Client: What surface of the target does this nanobody cover?

Consultant: It covers a patch of helices and loops on bacterial pantothenate synthetase, where aliphatic and aromatic side chains lie among arginines. The structures are computed rather than measured, as is every verdict on whether binding rises, falls or holds.

Client: The target sequence is: MGALHEGHLTLMRAAKEATDFVIASVFVNPTQFGPNEDFDAYPRRFEEDCRKLESVGVDAVFHPQAADMYPQGFCTYVNVDGDITHKLCGAQRPIHFRGVATVVTKLFNITQADEAFFGQKDAQQVVVVCRFVQDMNLPVHINMVPIVREESGLARSSRNVYLSPEEKTAALVLSRSLRLAKDAYEKGERNAAVLKALVTKEIAGEPLAAIDYVDLFSFPALEAIETVDEKSLLALAVRIGKTRLIDNIILG

The starting nanobody is: ELQLVESGGGLVQAGGSLTVSCAASGFEFIIATMGWSRQAPGKERELVAAIDMDGFTEYADTVKGRFTISRDNAKNTLYLQMNSLKPEDTAMYYCAKPLDVFRPDDYYWGQGTQVTVSG

Backbone model:
């Protein structure tokens, strides 16, 4: 869906606060419109998105068509190998990060950006981007922006529109379970299995929730740990009804 | 109008082979990443195979070596060749298209085609 939400605007505000000139990339592929969506309303949606971007200080919009990014004969790709691409979301979407690495590398080269901003909600994506930036010696500094949450604590996501009111209430278990783990960490708990168990136990008490994963890894290396003694990522994916939601916290 | 129409499912004996196909329309097929997912009764949907625009492929461990995903860009058609079929391969098979590279959980699916492996 092409409509911007507050999570996107928070990224742009953070970028404007840290830099002098902010470019927003709005990549709208015609295939983003489902069979029941009003494609003819696209110009109004784009104009509204541009007004939202201008309101937070964005200086320019890069708005390519899919064919502009991937012309006929396109045959060059960036792939990130290794365990970091197969954990968390990557375990179920094996070529997702190849697409991310390729398009992000193209965007960096097109915009010549000095800094790029990515949301913490997609922490694995941030790790993958940092890895290929480092491996390929790209002159871009990667910044991770904290998760934007509703007042209820629910992480803001375009997927939230698919939740019924009952499911929105149930979805609060994601942030509540992470707060329990963080509170335990602040009280001295360092055992990874104990911290994960606090999260899984809390989520198991919600009848509408089905756990996809609860993982605790070192950050940014995404390696298995038994003890949280340095910066670590506690990440989860939970299906509420038919909607899959993700959330995470950083410990340390 | 984006459409994914699966066909080719049916009943096959264990050890047999079957090809399912997906006719795609309403988007630029040649640049799209495409995949096959399956859902067995009482189980969660799982991604079985994926293919990128350049033909790079990946497979779930449970089907690697037995299933082959392919695409015919001239016909806007995605295929899944399934060999050495087992009863646990019985499922509804869905053609899947990610909606965008930055939204890994958002897929458009067809209505599916049933594959039943007996024996």
């Amino acid at each position: 869906m092409g409509a911007l939400h507050e999570g996107h605007l928070t990224l742009m505000r953070a970028a404007k606060e840290a830099t002098d000139f902010v470019i927003a990339s709005v990549f709208v592929n015609p295939t983003q419109f489902g069979p029941n969506e009003d494609f003819d309303a696209y110009p109004r949606r784009f104009e509204e998105d541009c007004r939202k971007l201008e309101s937070v200080g964005v200086d320019a919009v890069f708005h390519p068509q899919a064919a502009d990014m991937y012309p006929q004969g396109f045959c060059t790709y960036v792939n990130v190998d290794g365990d970091i691409t197969h954990k968390l979301c990557g375990a179920q979407r094996p070529i997702h990060f190849r697409g991310v690495a390729t398009v992000v590398t193209k965007l960096f080269n097109i915009t010549q950006a000095d800094e790029a901003f990515f949301g913490q909600k997609d922490a694995q994506q941030v790790v993958v981007v940092c890895r290929f930036v480092q491996d390929m010696n790209l002159p871009v500094h990667i910044n991770m922006v904290p998760i934007v949450r509703e007042e209820s604590g629910l992480a803001r996501s375009s997927r939230n529109v698919y939740l019924s009111p009952e499911e929105k209430t149930a979805a609060l278990v994601l942030s509540r379970s992470l707060r329990l783990a963080k509170d335990a960490y602040e009280k001295g708990e360092r055992n990874a299995a104990v911290l994960k168990a606090l999260v899984t136990k809390e989520i198991a008490g919600e009848p509408l929730a089905a756990i996809d994963y609860v993982d605790l890894f070192s950050f940014p290396a995404l390696e298995a740990i038994e003890t949280v003694d340095e910066k670590s990522l506690l990440a989860l994916a939970v299906r509420i009804g038919k909607t899959r939601l993700i959330d995470n916290i950083i410990l340390g | 109008e984006l459409q994914l129409v699966e066909s080719g499912g049916g009943l096959v004996q264990a050890g047999g082979s079957l090809t399912v196909s997906c006719a795609a329309s309403g988007f630029e097929f040649i640049i799209a990443t495409m995949g096959w997912s399956r859902q067995a009764p009482g189980k969660e949907r799982e991604l079985v195979a994926a293919i990128d625009m350049d033909g790079f492929t990946e497979y779930a461990d449970t089907v690697k070596g037995r299933f082959t995903i392919s695409r015919d860009n001239a016909k806007n058609t995605l295929y899944l060749q399934m060999n050495s079929l087992k009863p646990e391969d019985t499922a509804m098979y869905y053609c899947a298209k990610p909606l965008d590279v930055f939204r890994p959980d958002d897929y458009y699916w067809g209505q599916g085609t049933q594959v039943t492996v007996s024996g």

Numbering runs sequentially along each chain, with no antibody scheme. In the binder's CDR3, Asp105 forms salt bridges with target Arg93 and Arg244, and its backbone hydrogen-bonds to Arg159. Would D105E be expected to raise or lower binding?

Consultant: Neither; predicted binding is about the same, so the start remains the running best. Glu105 keeps the backbone bond but loses the salt bridges. Binder Glu58 and Tyr59 pick up contacts with target Arg93, which may compensate.

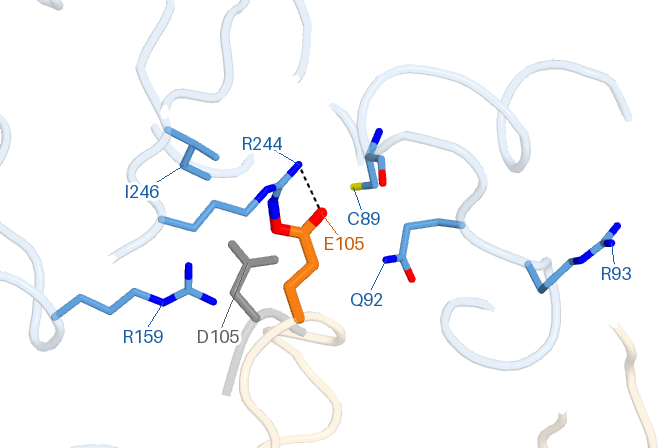
D105E is shown with the old side chain gray, the new one orange and target residues, including Arg93, Arg159 and Arg244, blue. Here and below, any dashes link polar atoms that lie close in one sampled model; a bond that most other predictions lack is treated as absent in the text.

Client: Phe56 in CDR2 rests against target Ile95 and Arg98. Does F56E make the binder stick better?

Consultant: No, it makes predicted binding worse. The variant cannot be placed reliably, so its contacts are unknown. Glutamate probably covers the nonpolar Ile95 poorly, despite the positive charge nearby.

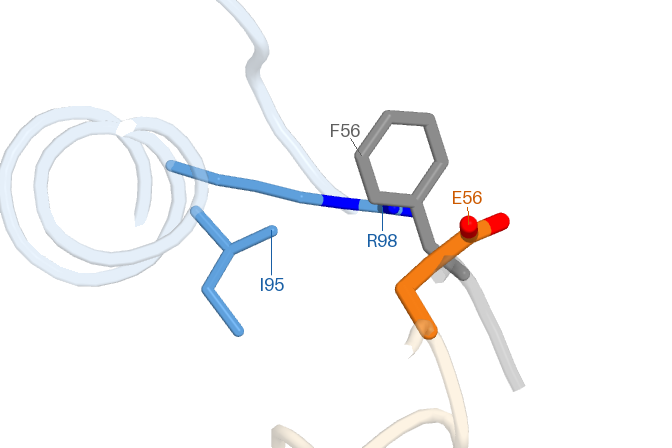
F56E is shown with target Ile95 and Arg98.

Client: The next step pairs F56Q with F102V in CDR3, where Phe102 touches target Val100, Val103, Val104 and Gln125. Is this variant an improvement over the running best?

Consultant: No, it is a predicted setback, with no dependable binding geometry. Polar glutamine and smaller valine could each sacrifice hydrophobic contact, but their effects cannot be separated.

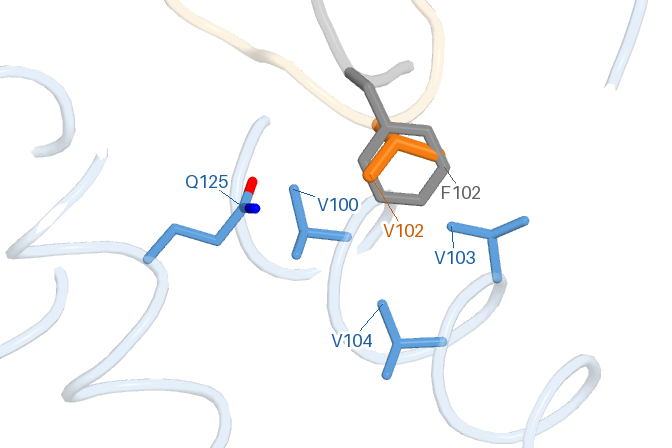
F102V is shown with target Val100, Val103, Val104 and Gln125.

Client: Tyr108 in CDR3 leans on target Pro35. Does Y108K help or hurt?

Consultant: Neither, by the prediction. Lys108 makes no lasting contact with the target, suggesting that the ring's contact with this loop contributes little. Tyr108 stays.

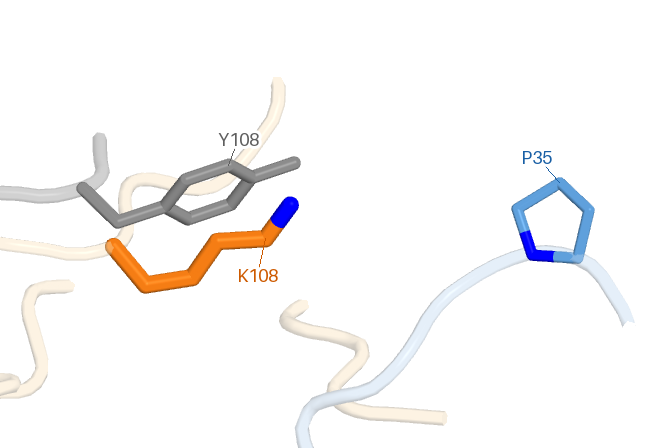
Y108K is shown with target Pro35.

Client: Asp54 in CDR2 touches target Tyr77 and forms a salt bridge with Arg98. Would D54K be expected to raise or lower binding?

Consultant: Lower it, most likely. The modelled complex is too uncertain to show contacts, but a positive lysine may be repelled by target Arg98.

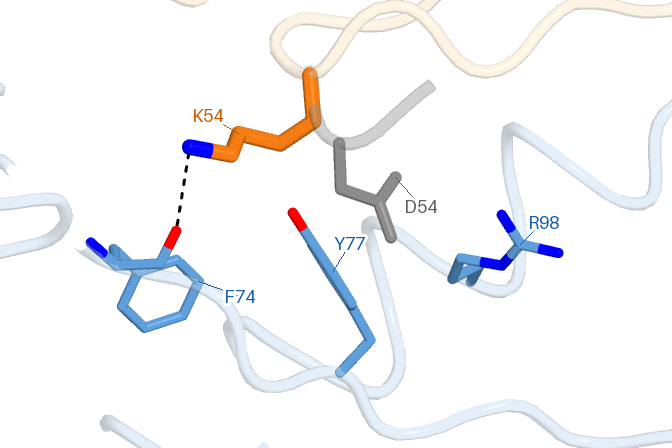
D54K is shown with target Phe74, Tyr77 and Arg98.

Client: Does D54G, which removes that same side chain from Tyr77 and Arg98, make the binder stick better?

Consultant: Yes, it improves predicted binding and becomes the running best. Gly54 only grazes target Tyr77, the salt bridge is gone, and binder Phe56 loses contact with target Ile95. These losses do not explain the gain. Perhaps glycine lets the loop turn with less strain, without adding lysine's charge.

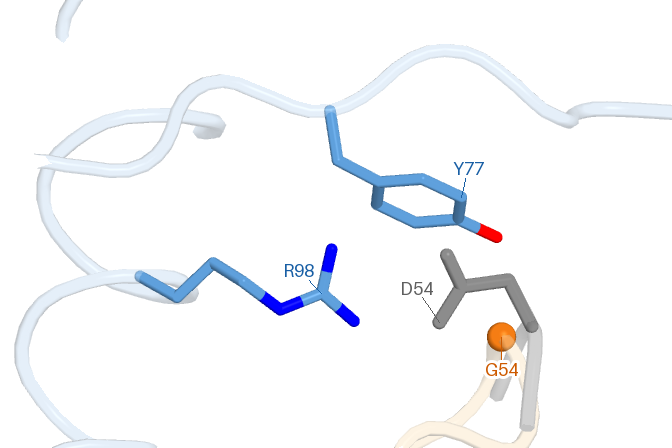
D54G is shown with target Tyr77 and Arg98.

Client: Glu28 in CDR1 has no stable target contact, while Pro104 in CDR3 touches target His96 and hydrogen-bonds through its backbone to Arg93. Is E28D with P104L an improvement?

Consultant: No, it is computed to be on par, so neither mutation is kept. Asp28 also finds no partner. Leu104 lies against target Cys89, Arg93 and His96, and binder Val101 reaches target Val103. The added packing may just offset the lost backbone bond.

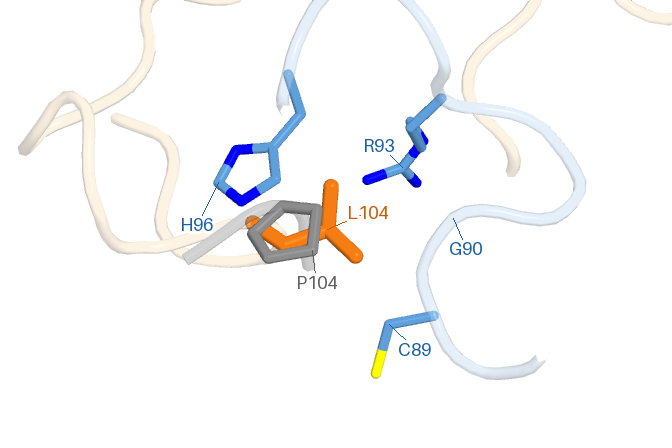
P104L is shown with target Cys89, Gly90, Arg93 and His96.

Client: Does E28V, at that unengaged CDR1 position, help or hurt?

Consultant: Neither; expected binding holds level, and Glu28 stays. Val28 does meet target Ala66, but that small contact seems to add little.

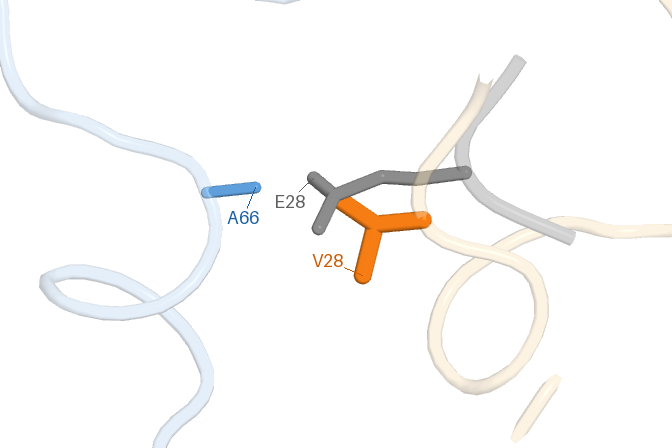
E28V is shown with target Ala66.

Client: In CDR2, Asp52 touches target Ile95 and pairs with Arg98, while Phe56 now lies against target Tyr77 and Arg98. Would D52Y with F56Y raise or lower binding?

Consultant: Lower it, and by a large predicted margin. No trustworthy arrangement emerges. Replacing the salt-bridging aspartate with a bulky ring is a plausible cause, though the added hydroxyl at binder position 56 may contribute.

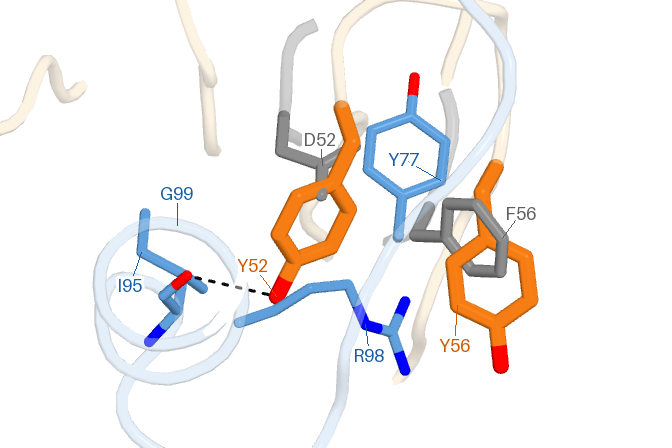
D52Y and F56Y are shown with target Tyr77, Ile95, Arg98 and Gly99.

Client: Asp106 in CDR3 sits against target Arg159 in a salt bridge. Does D106Q make the binder stick better?

Consultant: No, modelled binding stays roughly where it is, and Asp106 is retained. Gln106 still touches Arg159 without the charge pairing, and binder Phe56 regains target Ile95. This salt bridge appears dispensable.

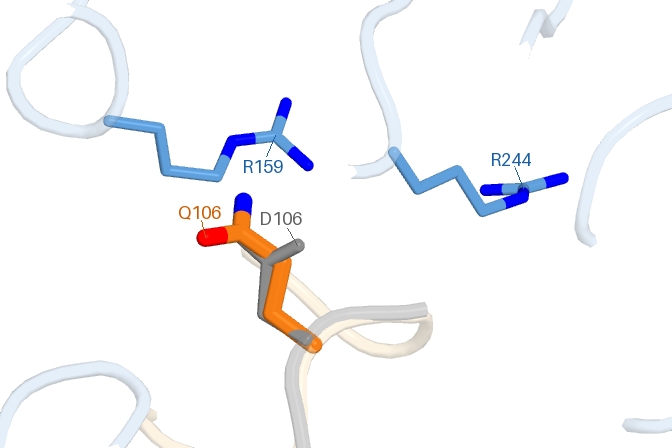
D106Q is shown with target Arg159 and Arg244.

Client: Ile30 in CDR1 has no consistent partner on the target. Is I30R an improvement over the running best?

Consultant: Yes, a predicted improvement, carried forward alongside D54G. Arg30 hydrogen-bonds to the backbone of target Tyr70 and Pro71 and lies along Gln72, while binder Tyr108 leaves target Pro35. Arginine's length and hydrogen-bond donors probably let it engage loop carbonyls that isoleucine cannot.

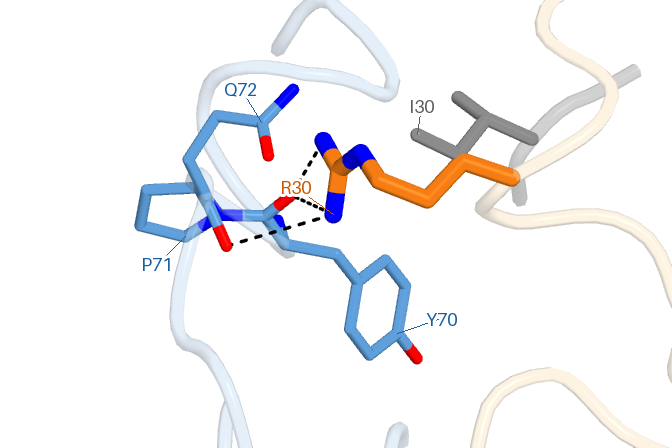
I30R is shown with target Tyr70, Pro71 and Gln72.

Client: In this running best, Phe56 contacts target Ile95 and Arg98, and Pro98 in CDR3 makes no regular contact. Does F56L with P98K help or hurt?

Consultant: It helps, by the prediction, and both mutations join the running best. Leu56 fits against target Pro94, Ile95 and Arg98, and binder Lys98 hydrogen-bonds to target His96. Binder Leu99 gains a backbone hydrogen bond to target Asn29 and contact with Thr31. Binder Arg30 settles against target Pro71, while binder Asp106 loses its salt bridge. Leucine may suit the nonpolar patch, and replacing proline may free CDR3 to shift, but neither mutation can be credited alone.

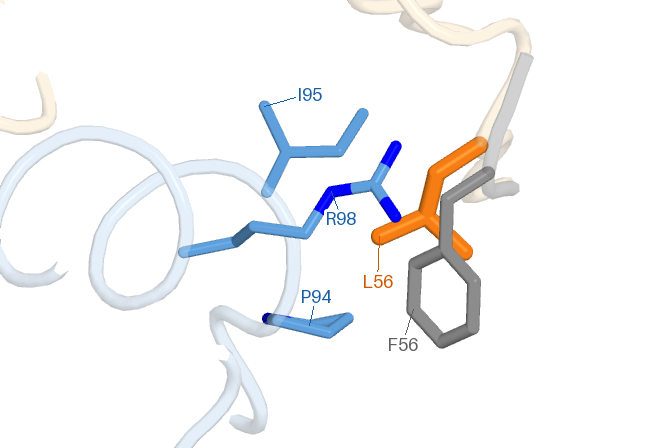
F56L is shown with target Pro94, Ile95 and Arg98.

Client: Thr33 in CDR1 just brushes target Ile95, and binder Lys98 has its bond to target His96. Would T33W with K98L be expected to raise or lower binding?

Consultant: Lower it, most likely, so the running best stands. In the model, Trp33 reaches target Gly99, but Leu98 holds no contact. Binder Leu56, Val101 and Pro104 lose touch with target Pro94, Val103 and Arg93, respectively. The missing hydrogen bond, crowding by tryptophan, or both could be responsible.

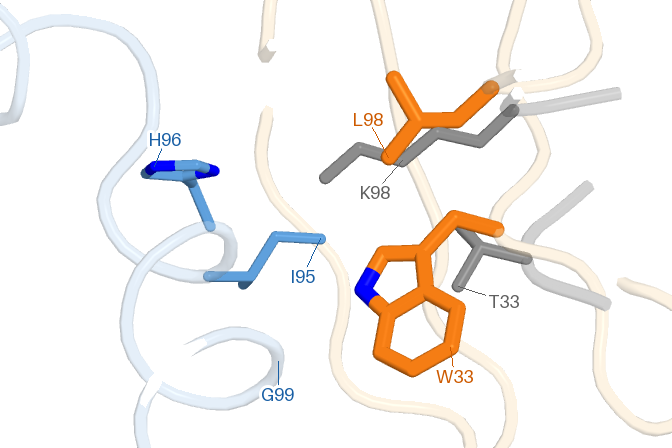
T33W and K98L are shown with target Ile95, His96 and Gly99.

Client: Gly26 in CDR1 scarcely reaches target Pro30. Does G26E make the binder stick better?

Consultant: No, predicted binding is about the same, and Gly26 stays. Glu26 also only skims Pro30, probably too peripheral to matter much, although binder Leu99 loses its backbone bond to target Asn29.

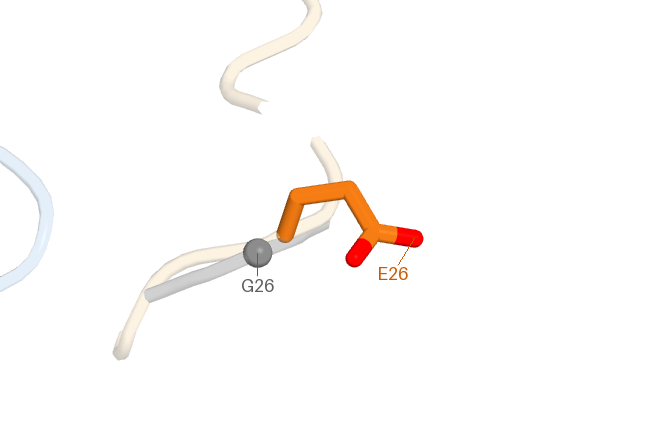
G26E is shown with no target residue close enough to be drawn.

Client: Which variant ranks best overall?

Consultant: The one carrying I30R, D54G, F56L and P98K. It is predicted to bind far better than the start, with moderate confidence in its modelled interface. Its sequence is: ELQLVESGGGLVQAGGSLTVSCAASGFEFRIATMGWSRQAPGKERELVAAIDMGGLTEYADTVKGRFTISRDNAKNTLYLQMNSLKPEDTAMYYCAKKLDVFRPDDYYWGQGTQVTVSG

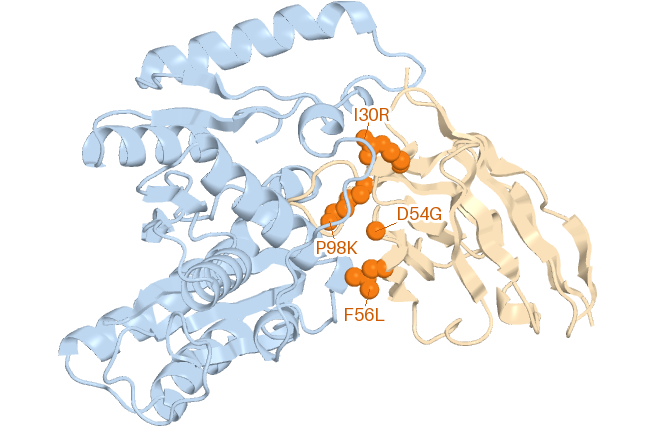
The whole final complex is shown with the target pale blue, the binder pale orange and side chains that differ from the start as orange spheres.

Client: What does this target want from a binder?

Consultant: Around target Pro94, Ile95 and Arg98, the predictions favor a nonpolar side chain such as leucine at binder position 56, aspartate at 52 and glycine at 54. They also favor arginine at binder position 30, bonding to the backbone of target Tyr70 and Pro71, and lysine at binder position 98, facing target His96. The support for Asp52, Leu56 and Lys98 comes only from paired mutations.

The best model also keeps hydrophobic binder residues against hydrophobic target ones: Ile31 and Met53 by Tyr70, and Val101 and Phe102 on the valine-rich helix. No step isolates their contributions. Binder positions 26, 28, 104, 105, 106 and 108 tolerate the mutations tried, so an extra contact or a salt bridge need not mean stronger predicted binding.

The predictions argue against glutamate at binder position 56 and lysine at 54. Less certainly, they disfavor bulky rings at 33 or 52, shrinking Phe102 and giving up the hydrogen bond from Lys98.